Researcher: The target is a bacterial transcription regulator PadR N-terminal domain-containing protein.

Target sequence: MDKEIMKGSIDILLLSIVNTKDMYGYEMVKKLKHNSGELYNMGEGTLYPALKRLENKKWLESYWDNPEVGARRKYYRITDSGKKELARKLQEWKKISDLIKVCSEGIAWIKPLKPTLGKS

Starting minibinder: SSARILRYIIRLYQIMERVAERNPGGTREELLKEMRREAEELIRRTGMDEELAQILFSLEAFFFFEERGIQ

Predicted complex (target, then binder):
């Protein structure tokens, strides 16, 4: 459960930032950190497995740049399939957002949930 | 743990709504700074994986701004 939610959330975050422009790994980490108010600094152990997964699903594709000076960088771009998947996720989120608003207005019914364990 | 995640997301939404209400006309950057500040205690106390909590904050902020057209 937590793993699937984590992977799905990472997918949306990466697709959304690469949808703005083609990026390489370090650039993505910087953008995510900026977009989270400097809270989230995604590690390489999370980033590159996620990029591999997104590429395998054909939602991202990669290419090497051709710099006249300096080392080559591996850029990622969102595919048409990736754009469709991102749009689908945003539409689903709209439905979830409406539900969250209802739940936040009835926070008392959620807040009184007894702690069933110290840790899960 | 699904109940913990849902409760956390609802509380994030409440924080973000409250911050936006108190800062009408605030920029995305200004709002994010305050949202992160107010969420720090919640993130620390949630009991879930810290990276997951930070990912969910990032995702909730993204959707919050997209839904409201805040730039």
């Amino acid at each position: 459960m937590d793993k699937e939610i984590m992977k799905g959330s990472i997918d949306i975050l990466l697709l959304s930032i690469v949808n703005t422009k083609d990026m390489y790994g370090y650039e993505m980490v910087k953008k995510l950190k900026h977009n989270s108010g400097e809270l989230y600094n995604m590690g390489e152990g999370t980033l590159y497995p996620a990029l591999k997964r997104l590429e395998n699903k054909k939602w991202l594709e990669s290419y090497w740049d051709n710099p006249e000076v300096g080392a080559r960088r591996k850029y990622y771009r969102i595919t048409d399939s990736g754009k469709k998947e991102l749009a689908r996720k945003l539409q689903e989120w709209k439905k979830i957002s409406d539900l969250i608003k209802v739940c936040s207005e009835g926070i008392a019914w959620i807040k009184p949930l007894k702690p069933t364990l110290g840790k899960s | 743990s699904s109940a913990r995640i849902l409760r956390y997301i609802i509380r994030l939404y409440q924080i973000m709504e409250r911050v936006a209400e108190r800062n009408p006309g605030g920029t995305r950057e200004e709002l994010l700074k305050e949202m992160r500040r107010e969420a720090e205690e919640l993130i620390r106390r949630t009991g879930m994986d810290e990276e997951l909590a930070q990912i969910l904050f990032s995702l909730e902020a993204f959707f919050f701004f997209e839904e409201r057209g805040i730039q």

Modeller: All structures and binding effects here are computed rather than measured.

Researcher: The binder's Gln14, in helix 1, hydrogen-bonds to the backbone of target Ser104, and its Leu52, in helix 3, rests against target Asp2 and Met6. With Gln14Phe and Leu52His, does it hold on any differently?

Modeller: Yes, its predicted hold weakens, so the start remains the running best. Phe14 touches Ser104 without the hydrogen bond, and His52 keeps only Met6. The lost bond could matter, as could a polar ring beside methionine.

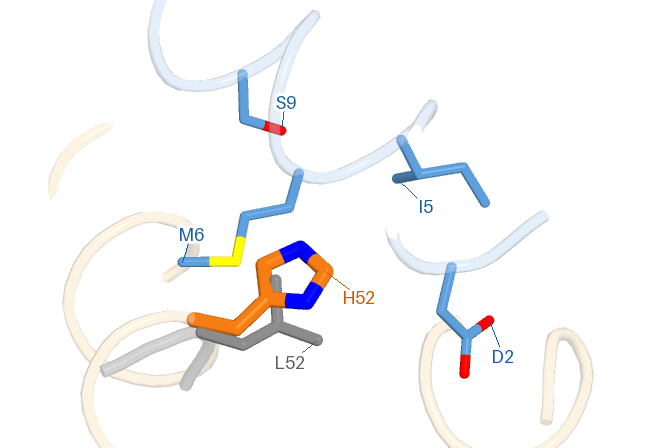
Leu52His near target Asp2, Ile5, Met6 and Ser9, with the old side chain gray, the new one orange and target residues blue. Each close-up shows one of several predicted models, with close polar atoms joined by dashes; the text goes by what most predictions agree on, which may be fewer bonds.

Researcher: In helix 3, Gln54 lies against target Leu39 and Tyr40, and Phe57 against Ser36 and Leu39. If I introduce Gln54His and Phe57Asn, does binding go down?

Modeller: Yes, predicted binding drops sharply, and the variant cannot be placed reliably on the target. Small, polar asparagine probably covers Leu39 poorly, though His54 may contribute.

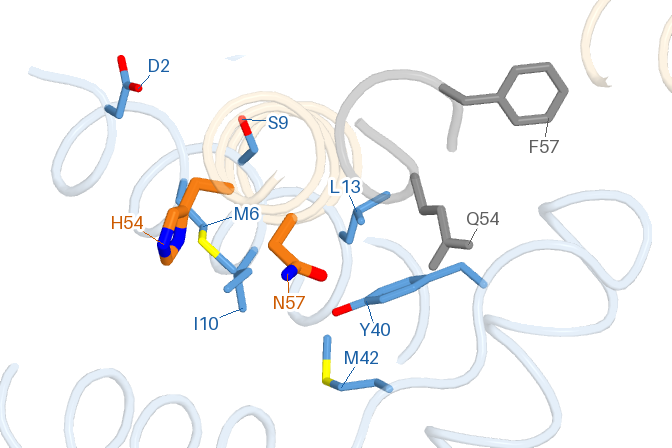
Gln54His and Phe57Asn laid onto the earlier design's pose, with target Met6, Leu13 and Tyr40 among the residues drawn.

Researcher: Arg11 in helix 1 has no lasting target contact, while Ile55 in helix 3 nestles among target Met6, Ser9, Ile10 and Tyr40. Do Arg11Ile and Ile55Val make a weaker binder?

Modeller: Stronger, in fact, by prediction, and this becomes the running best. Ile11 makes no lasting contact either, and Val55 keeps all four partners. Valine may fit this largely hydrophobic pocket more comfortably, but the contacts don't explain the gain.

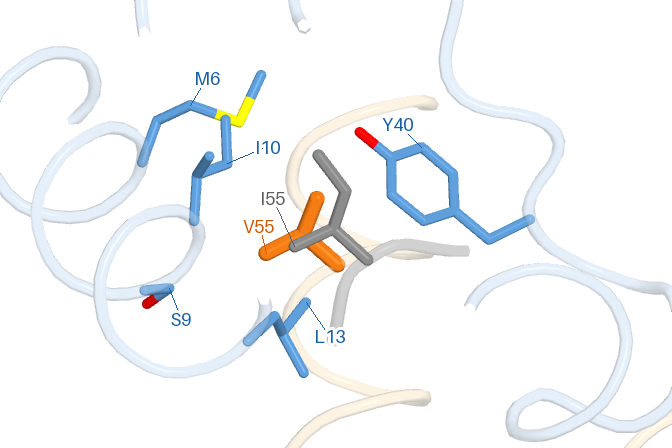
Ile55Val among target Met6, Ser9, Ile10, Leu13 and Tyr40.

Researcher: Further along helix 3, Phe62 now only grazes target Ser16 and Leu90, and Phe63 leans on Leu90 and Trp93. Are Phe62Leu and Phe63Leu likely to strengthen binding?

Modeller: Yes, the predictions say so, and both join the running best. Leu62 remains marginal, and Leu63 keeps Trp93 but leaves Leu90. Leucines may offer enough hydrophobic surface with less crowding, though neither can be credited alone.

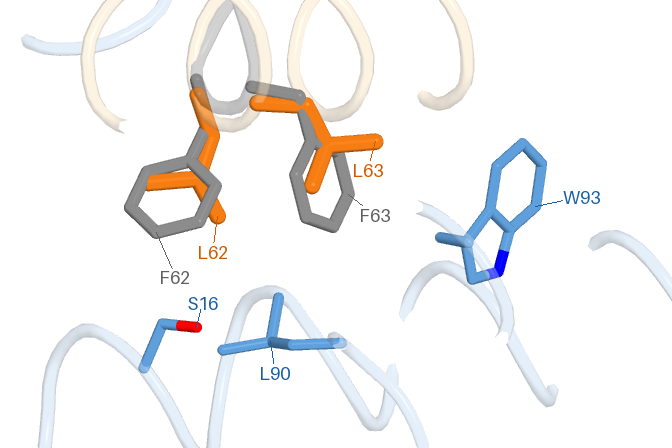
Phe62Leu and Phe63Leu beside target Ser16, Leu90 and Trp93.

Researcher: In helix 1, Ile9 touches target Trp93 and Ile100, while Glu17 has no regular partner. Do Ile9Tyr and Glu17Gln change the binder's hold?

Modeller: Yes, it is predicted to lose some hold. Tyr9 adds target Ser97, and Gln17 still has no partner. Elsewhere some contacts form, while binder Leu32 loses target Asn35 and binder Ile43 loses Leu39. The bulkier ring may shift how the binder sits.

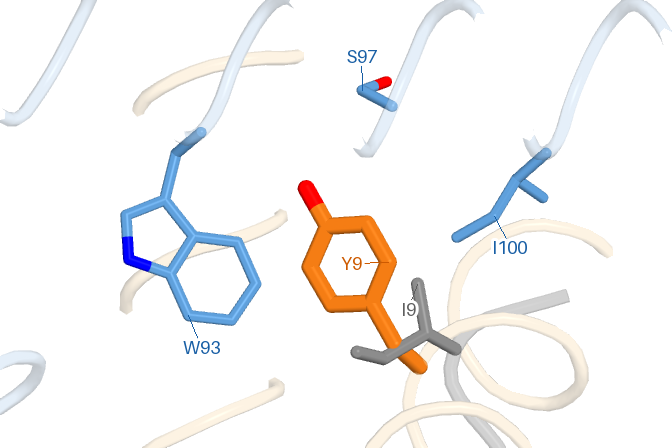
Ile9Tyr beside target Trp93, Ser97 and Ile100.

Researcher: The binder's Leu32, in helix 2, lies along target Asn35, Ser36 and Gly37, and Leu52 still meets Asp2 and Met6. With Leu32Val and Leu52Phe, does binding go down?

Modeller: No, predicted binding goes up, making this the running best. Val32 keeps the same three neighbours, and Phe52 adds target Ile5. A broad nonpolar ring plausibly covers Ile5 and Met6 better, although valine may share the credit.

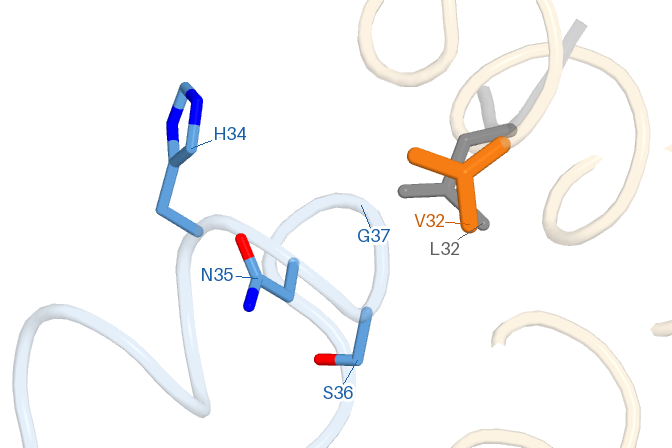
Leu32Val beside target His34, Asn35, Ser36 and Gly37.

Researcher: Gln14 now just brushes target Ser104, and Lys33 in helix 2 just brushes Gly37. Would Gln14Leu with Lys33Gln be a weaker binder?

Modeller: Not weaker, just about equivalent in the predictions, so the running best stands. Leu14 settles against Ser104, and Gln33 stays peripheral. A small polar serine probably offers leucine little to bury.

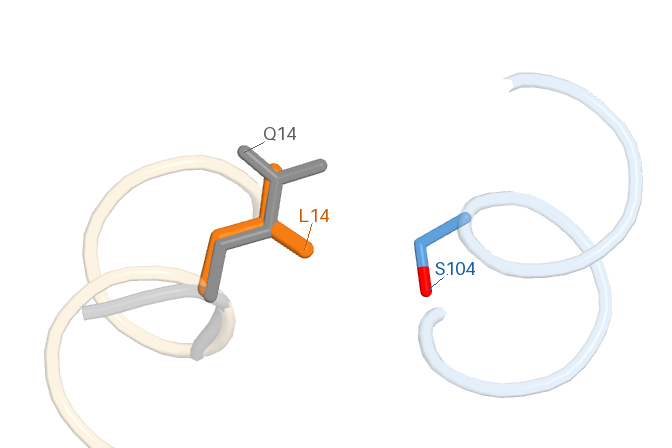
Gln14Leu beside target Ser104.

Researcher: Ser1, at the binder's tip, skims target Asp2, and Phe57 covers Ser36 and Leu39. Are Ser1Arg and Phe57Ile likely to strengthen binding?

Modeller: No, they are predicted to weaken it greatly, and no dependable arrangement of the complex emerges. Isoleucine is hydrophobic, so if position 57 is responsible, the ring's size and shape probably matter too.

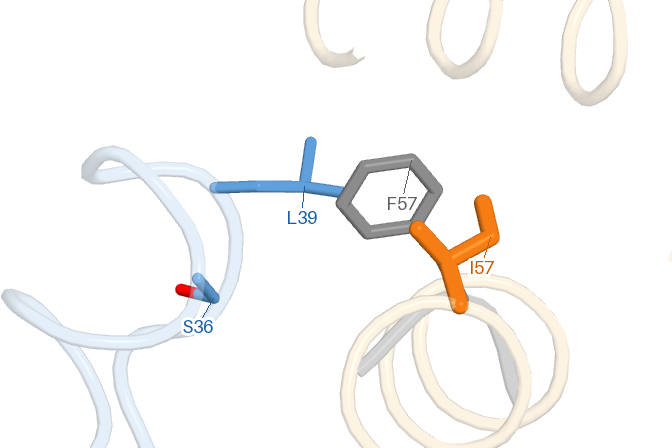
Phe57Ile beside target Ser36 and Leu39.

Researcher: Phe52 spans target Asp2, Ile5 and Met6, while Leu56, a helical turn away, lightly touches Ile5 and Ser9. If we swap in Phe52Tyr and Leu56Val, does the hold change?

Modeller: Yes, the modelled hold loosens. Tyr52 trades Asp2 for Met1, and Val56 loses steady contact. As with histidine, a polar group at 52 may suit this patch poorly, but shortening residue 56 could also explain it.

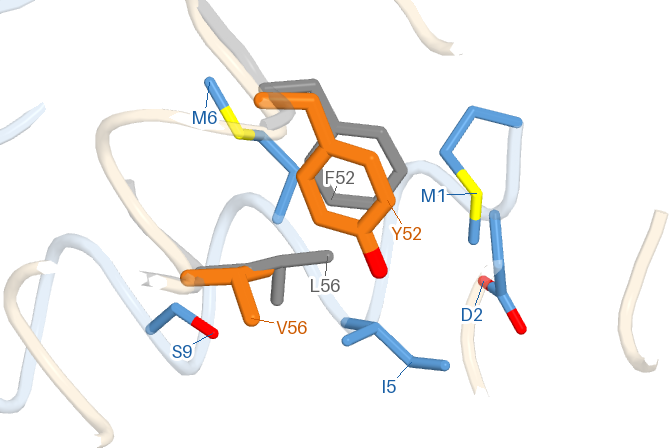
Phe52Tyr and Leu56Val near target Met1, Asp2, Ile5, Met6 and Ser9.

Researcher: The binder's Ile5, in helix 1, grazes the target's Asp2 and Ile5, and Gln54 adjoins Leu39 and Tyr40. If I introduce Ile5Gln and Gln54Phe, does binding drop?

Modeller: Yes, it is predicted to drop. Gln5 gains a hydrogen bond to Asp2 and Phe54 keeps both partners, so the contacts don't explain the loss.

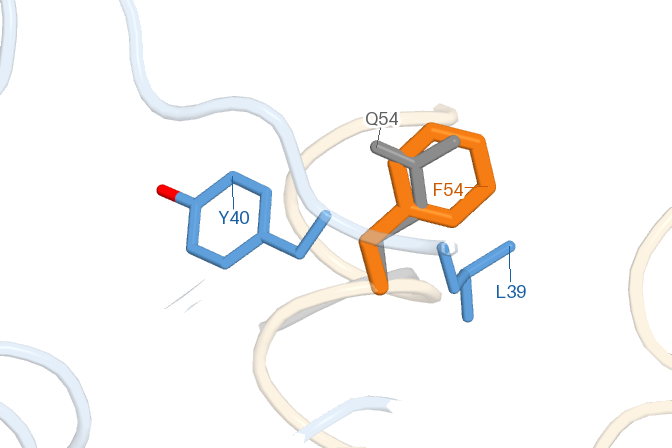
Gln54Phe beside target Leu39 and Tyr40.

Researcher: Val32 follows target Asn35 to Gly37, and Phe57 sits on Ser36 and Leu39. Do Val32Tyr and Phe57Ala make the binder weaker?

Modeller: Yes, far weaker by prediction. Tyr32 adds Leu39 and a hydrogen bond to the Asn35 backbone, but Ala57 has no steady contact, and binder Arg36 and Ile43 both lose Leu39. Every replacement of Phe57 has fared badly, which suggests its ring anchors this region, though each came with another mutation.

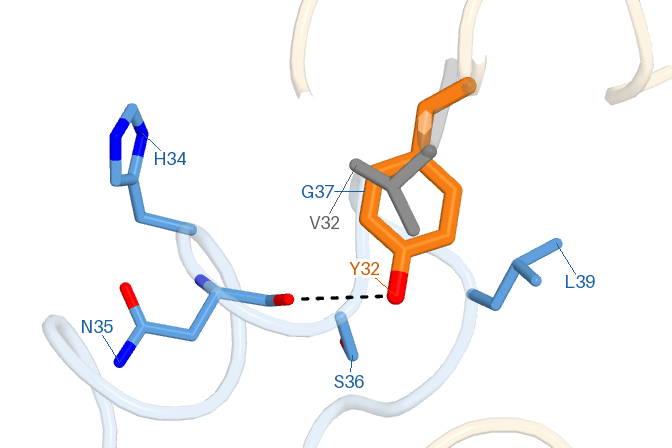
Val32Tyr beside target His34, Asn35, Ser36, Gly37 and Leu39.

Researcher: In helix 1, Arg4 has no lasting partner, and Arg7 skims the target's tail at Pro112, Leu113 and Lys114. Are Arg4Ala and Arg7Gln likely to strengthen binding?

Modeller: No, the predicted effect is about neutral, and neither is kept. Neither new residue makes steady contact, so the brush with the tail seems dispensable.

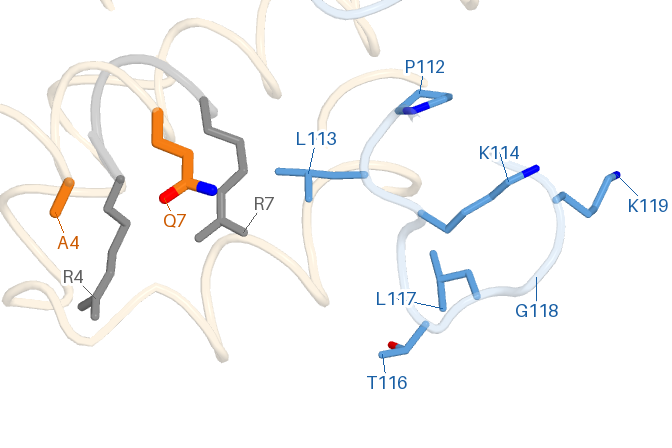
Arg4Ala and Arg7Gln with the target's tail, including Pro112, Leu113 and Lys114.

Researcher: Ser2 in helix 1 grazes target Met1. Arg36 in helix 2 hydrogen-bonds to the backbone of target Gly37 and Glu38 and touches Leu39. With Ser2Arg and Arg36Ala, does the binder hold on differently?

Modeller: Not really; the prediction is much as before, so the running best stays. Arg2 forms a salt bridge with target Asp2, while Ala36 touches Gly37 and Leu39 without hydrogen bonds. Either those bonds add little, or the salt bridge offsets their loss.

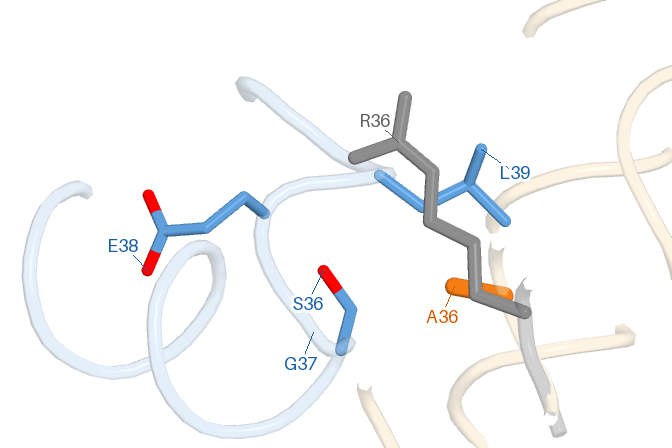
Arg36Ala beside target Ser36, Gly37, Glu38 and Leu39.

Researcher: In helix 3, Ser58 meets target Leu13, and Leu63 meets Trp93. If I introduce Ser58Phe and Leu63Ala, does binding go down?

Modeller: Yes, predicted binding falls steeply. Phe58 reaches target Leu13, Leu32, Asn35 and Ser36, but binder Val32 loses Asn35 and Phe57 loses Ser36, as though the new ring crowds them out. Ala63 scarcely reaches Trp93, which may add to the loss.

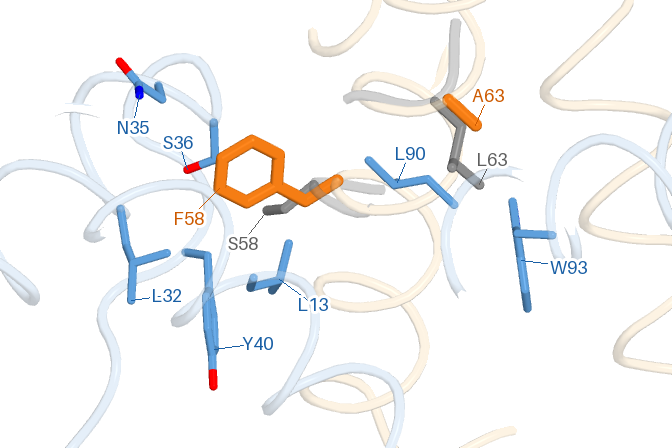
Ser58Phe and Leu63Ala with target Leu13, Leu32, Asn35, Ser36 and Trp93.

Researcher: Glu51 in helix 3 touches target Met6 and hydrogen-bonds to Tyr40 and Thr46, while Leu63 lies on Trp93. Do Glu51Arg and Leu63Phe make a weaker binder?

Modeller: Yes, a weaker one is predicted. Phe63 regains Leu90, but Arg51 loses both hydrogen bonds and only skims Met6, Tyr40, Asn41 and Gly43. Arginine cannot accept hydrogen bonds as glutamate does, which is a likely cause, though Phe63 also undoes part of an earlier gain.

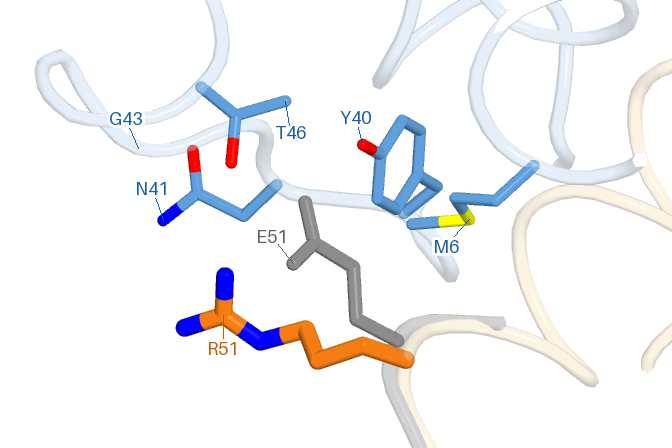
Glu51Arg near target Met6, Tyr40, Asn41, Gly43 and Thr46.

Researcher: Arg36 bonds to the target backbone at Gly37 and Glu38, and Glu51 to Tyr40 and Thr46. Are Arg36Ile and Glu51Asp likely to strengthen binding?

Modeller: No, predicted binding is far weaker, and the binder's placement becomes uncertain. Since alanine is tolerated at 36 alongside Ser2Arg, suspicion falls on aspartate, which keeps the charge but may be too short to reach its partners. Branched Ile36 could also fit badly.

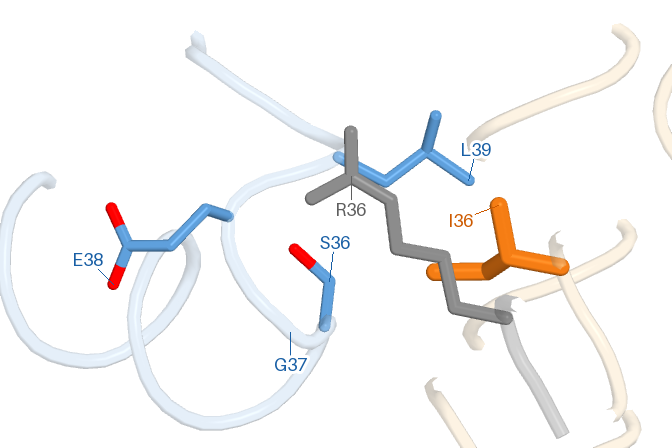
Arg36Ile beside target Ser36, Gly37, Glu38 and Leu39.

Researcher: Glu29 in helix 2 touches target His34, and Leu59 in helix 3 sits among Ser9, Ile12 and Trp93. If we swap in Glu29Leu and Leu59Ala, does the hold change?

Modeller: Yes, the predicted hold is much poorer. Leu29 keeps His34, but Ala59 only brushes target Ser9 and Leu13. Trimming leucine probably leaves a hydrophobic gap between Ile12 and Trp93.

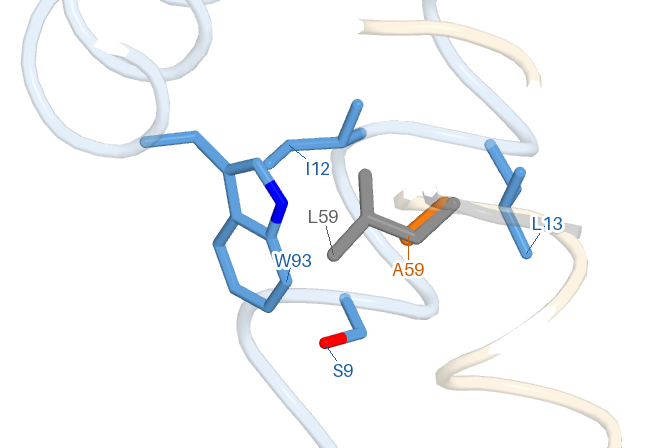
Leu59Ala among target Ser9, Ile12, Leu13 and Trp93.

Researcher: Ser1 grazes target Asp2, and Tyr13 in helix 1 lies across Ile100, Lys101 and Ser104. With Ser1Gly and Tyr13Phe, does binding go down?

Modeller: No, predicted binding holds about steady, and neither is kept. Gly1 has no steady contact and Phe13 retains only Lys101, while binder Ile9 and Glu60 gain contacts with Trp93. The hydroxyl seems dispensable, or those gains compensate.

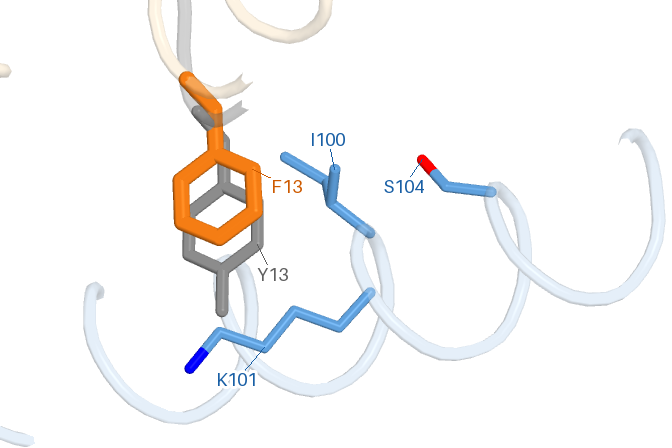
Tyr13Phe beside target Ile100, Lys101 and Ser104.

Researcher: Which design comes out best overall?

Modeller: The one carrying Arg11Ile, Leu32Val, Leu52Phe, Ile55Val, Phe62Leu and Phe63Leu. It is predicted to bind far better than the start, with a confidently modelled interface.

Final sequence: SSARILRYIIILYQIMERVAERNPGGTREELVKEMRREAEELIRRTGMDEEFAQVLFSLEALLFFEERGIQ

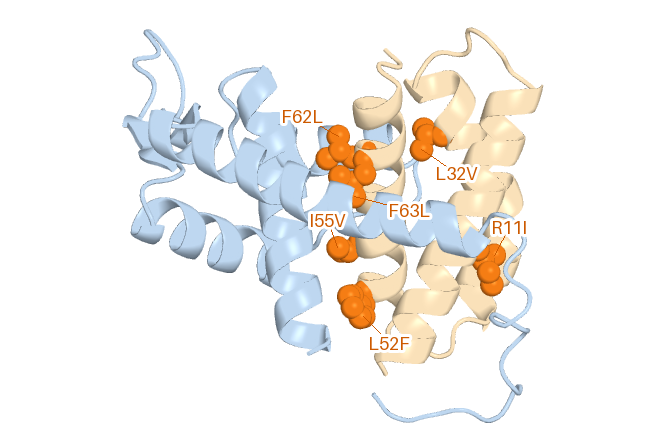
The whole final complex, with the target pale blue, the binder pale orange and side chains that differ from the start as orange spheres.

Researcher: What does this target want from a binder?

Modeller: The mutations come in pairs, so individual preferences are inferences, but the predictions favor a closely fitted, mostly hydrophobic helix 3. That means phenylalanine at 52 over target Ile5 and Met6, valine at 55 between Met6, Ile10 and Tyr40, and phenylalanine at 57 on Ser36 and Leu39. Leucine suits 59 and 63 against Trp93, and also the more marginal 62. They favor glutamate at 51, hydrogen-bonding to Tyr40 and Thr46, with glutamine retained at 54 and a small residue at 58.

In support, a compact Val32 follows target Asn35 to Gly37, and Ile9 and an aromatic at 13 face the target helix around Ile100. Peripheral positions such as 4, 7 and 33 appear tolerant.

The predictions argue against replacing Phe57, shrinking 59 or 63 to alanine, shortening Glu51 or reversing its charge, putting polar rings at 52, and adding bulk at 9 or 58. Extra contacts alone do not ensure better predicted binding, especially when they cost existing ones.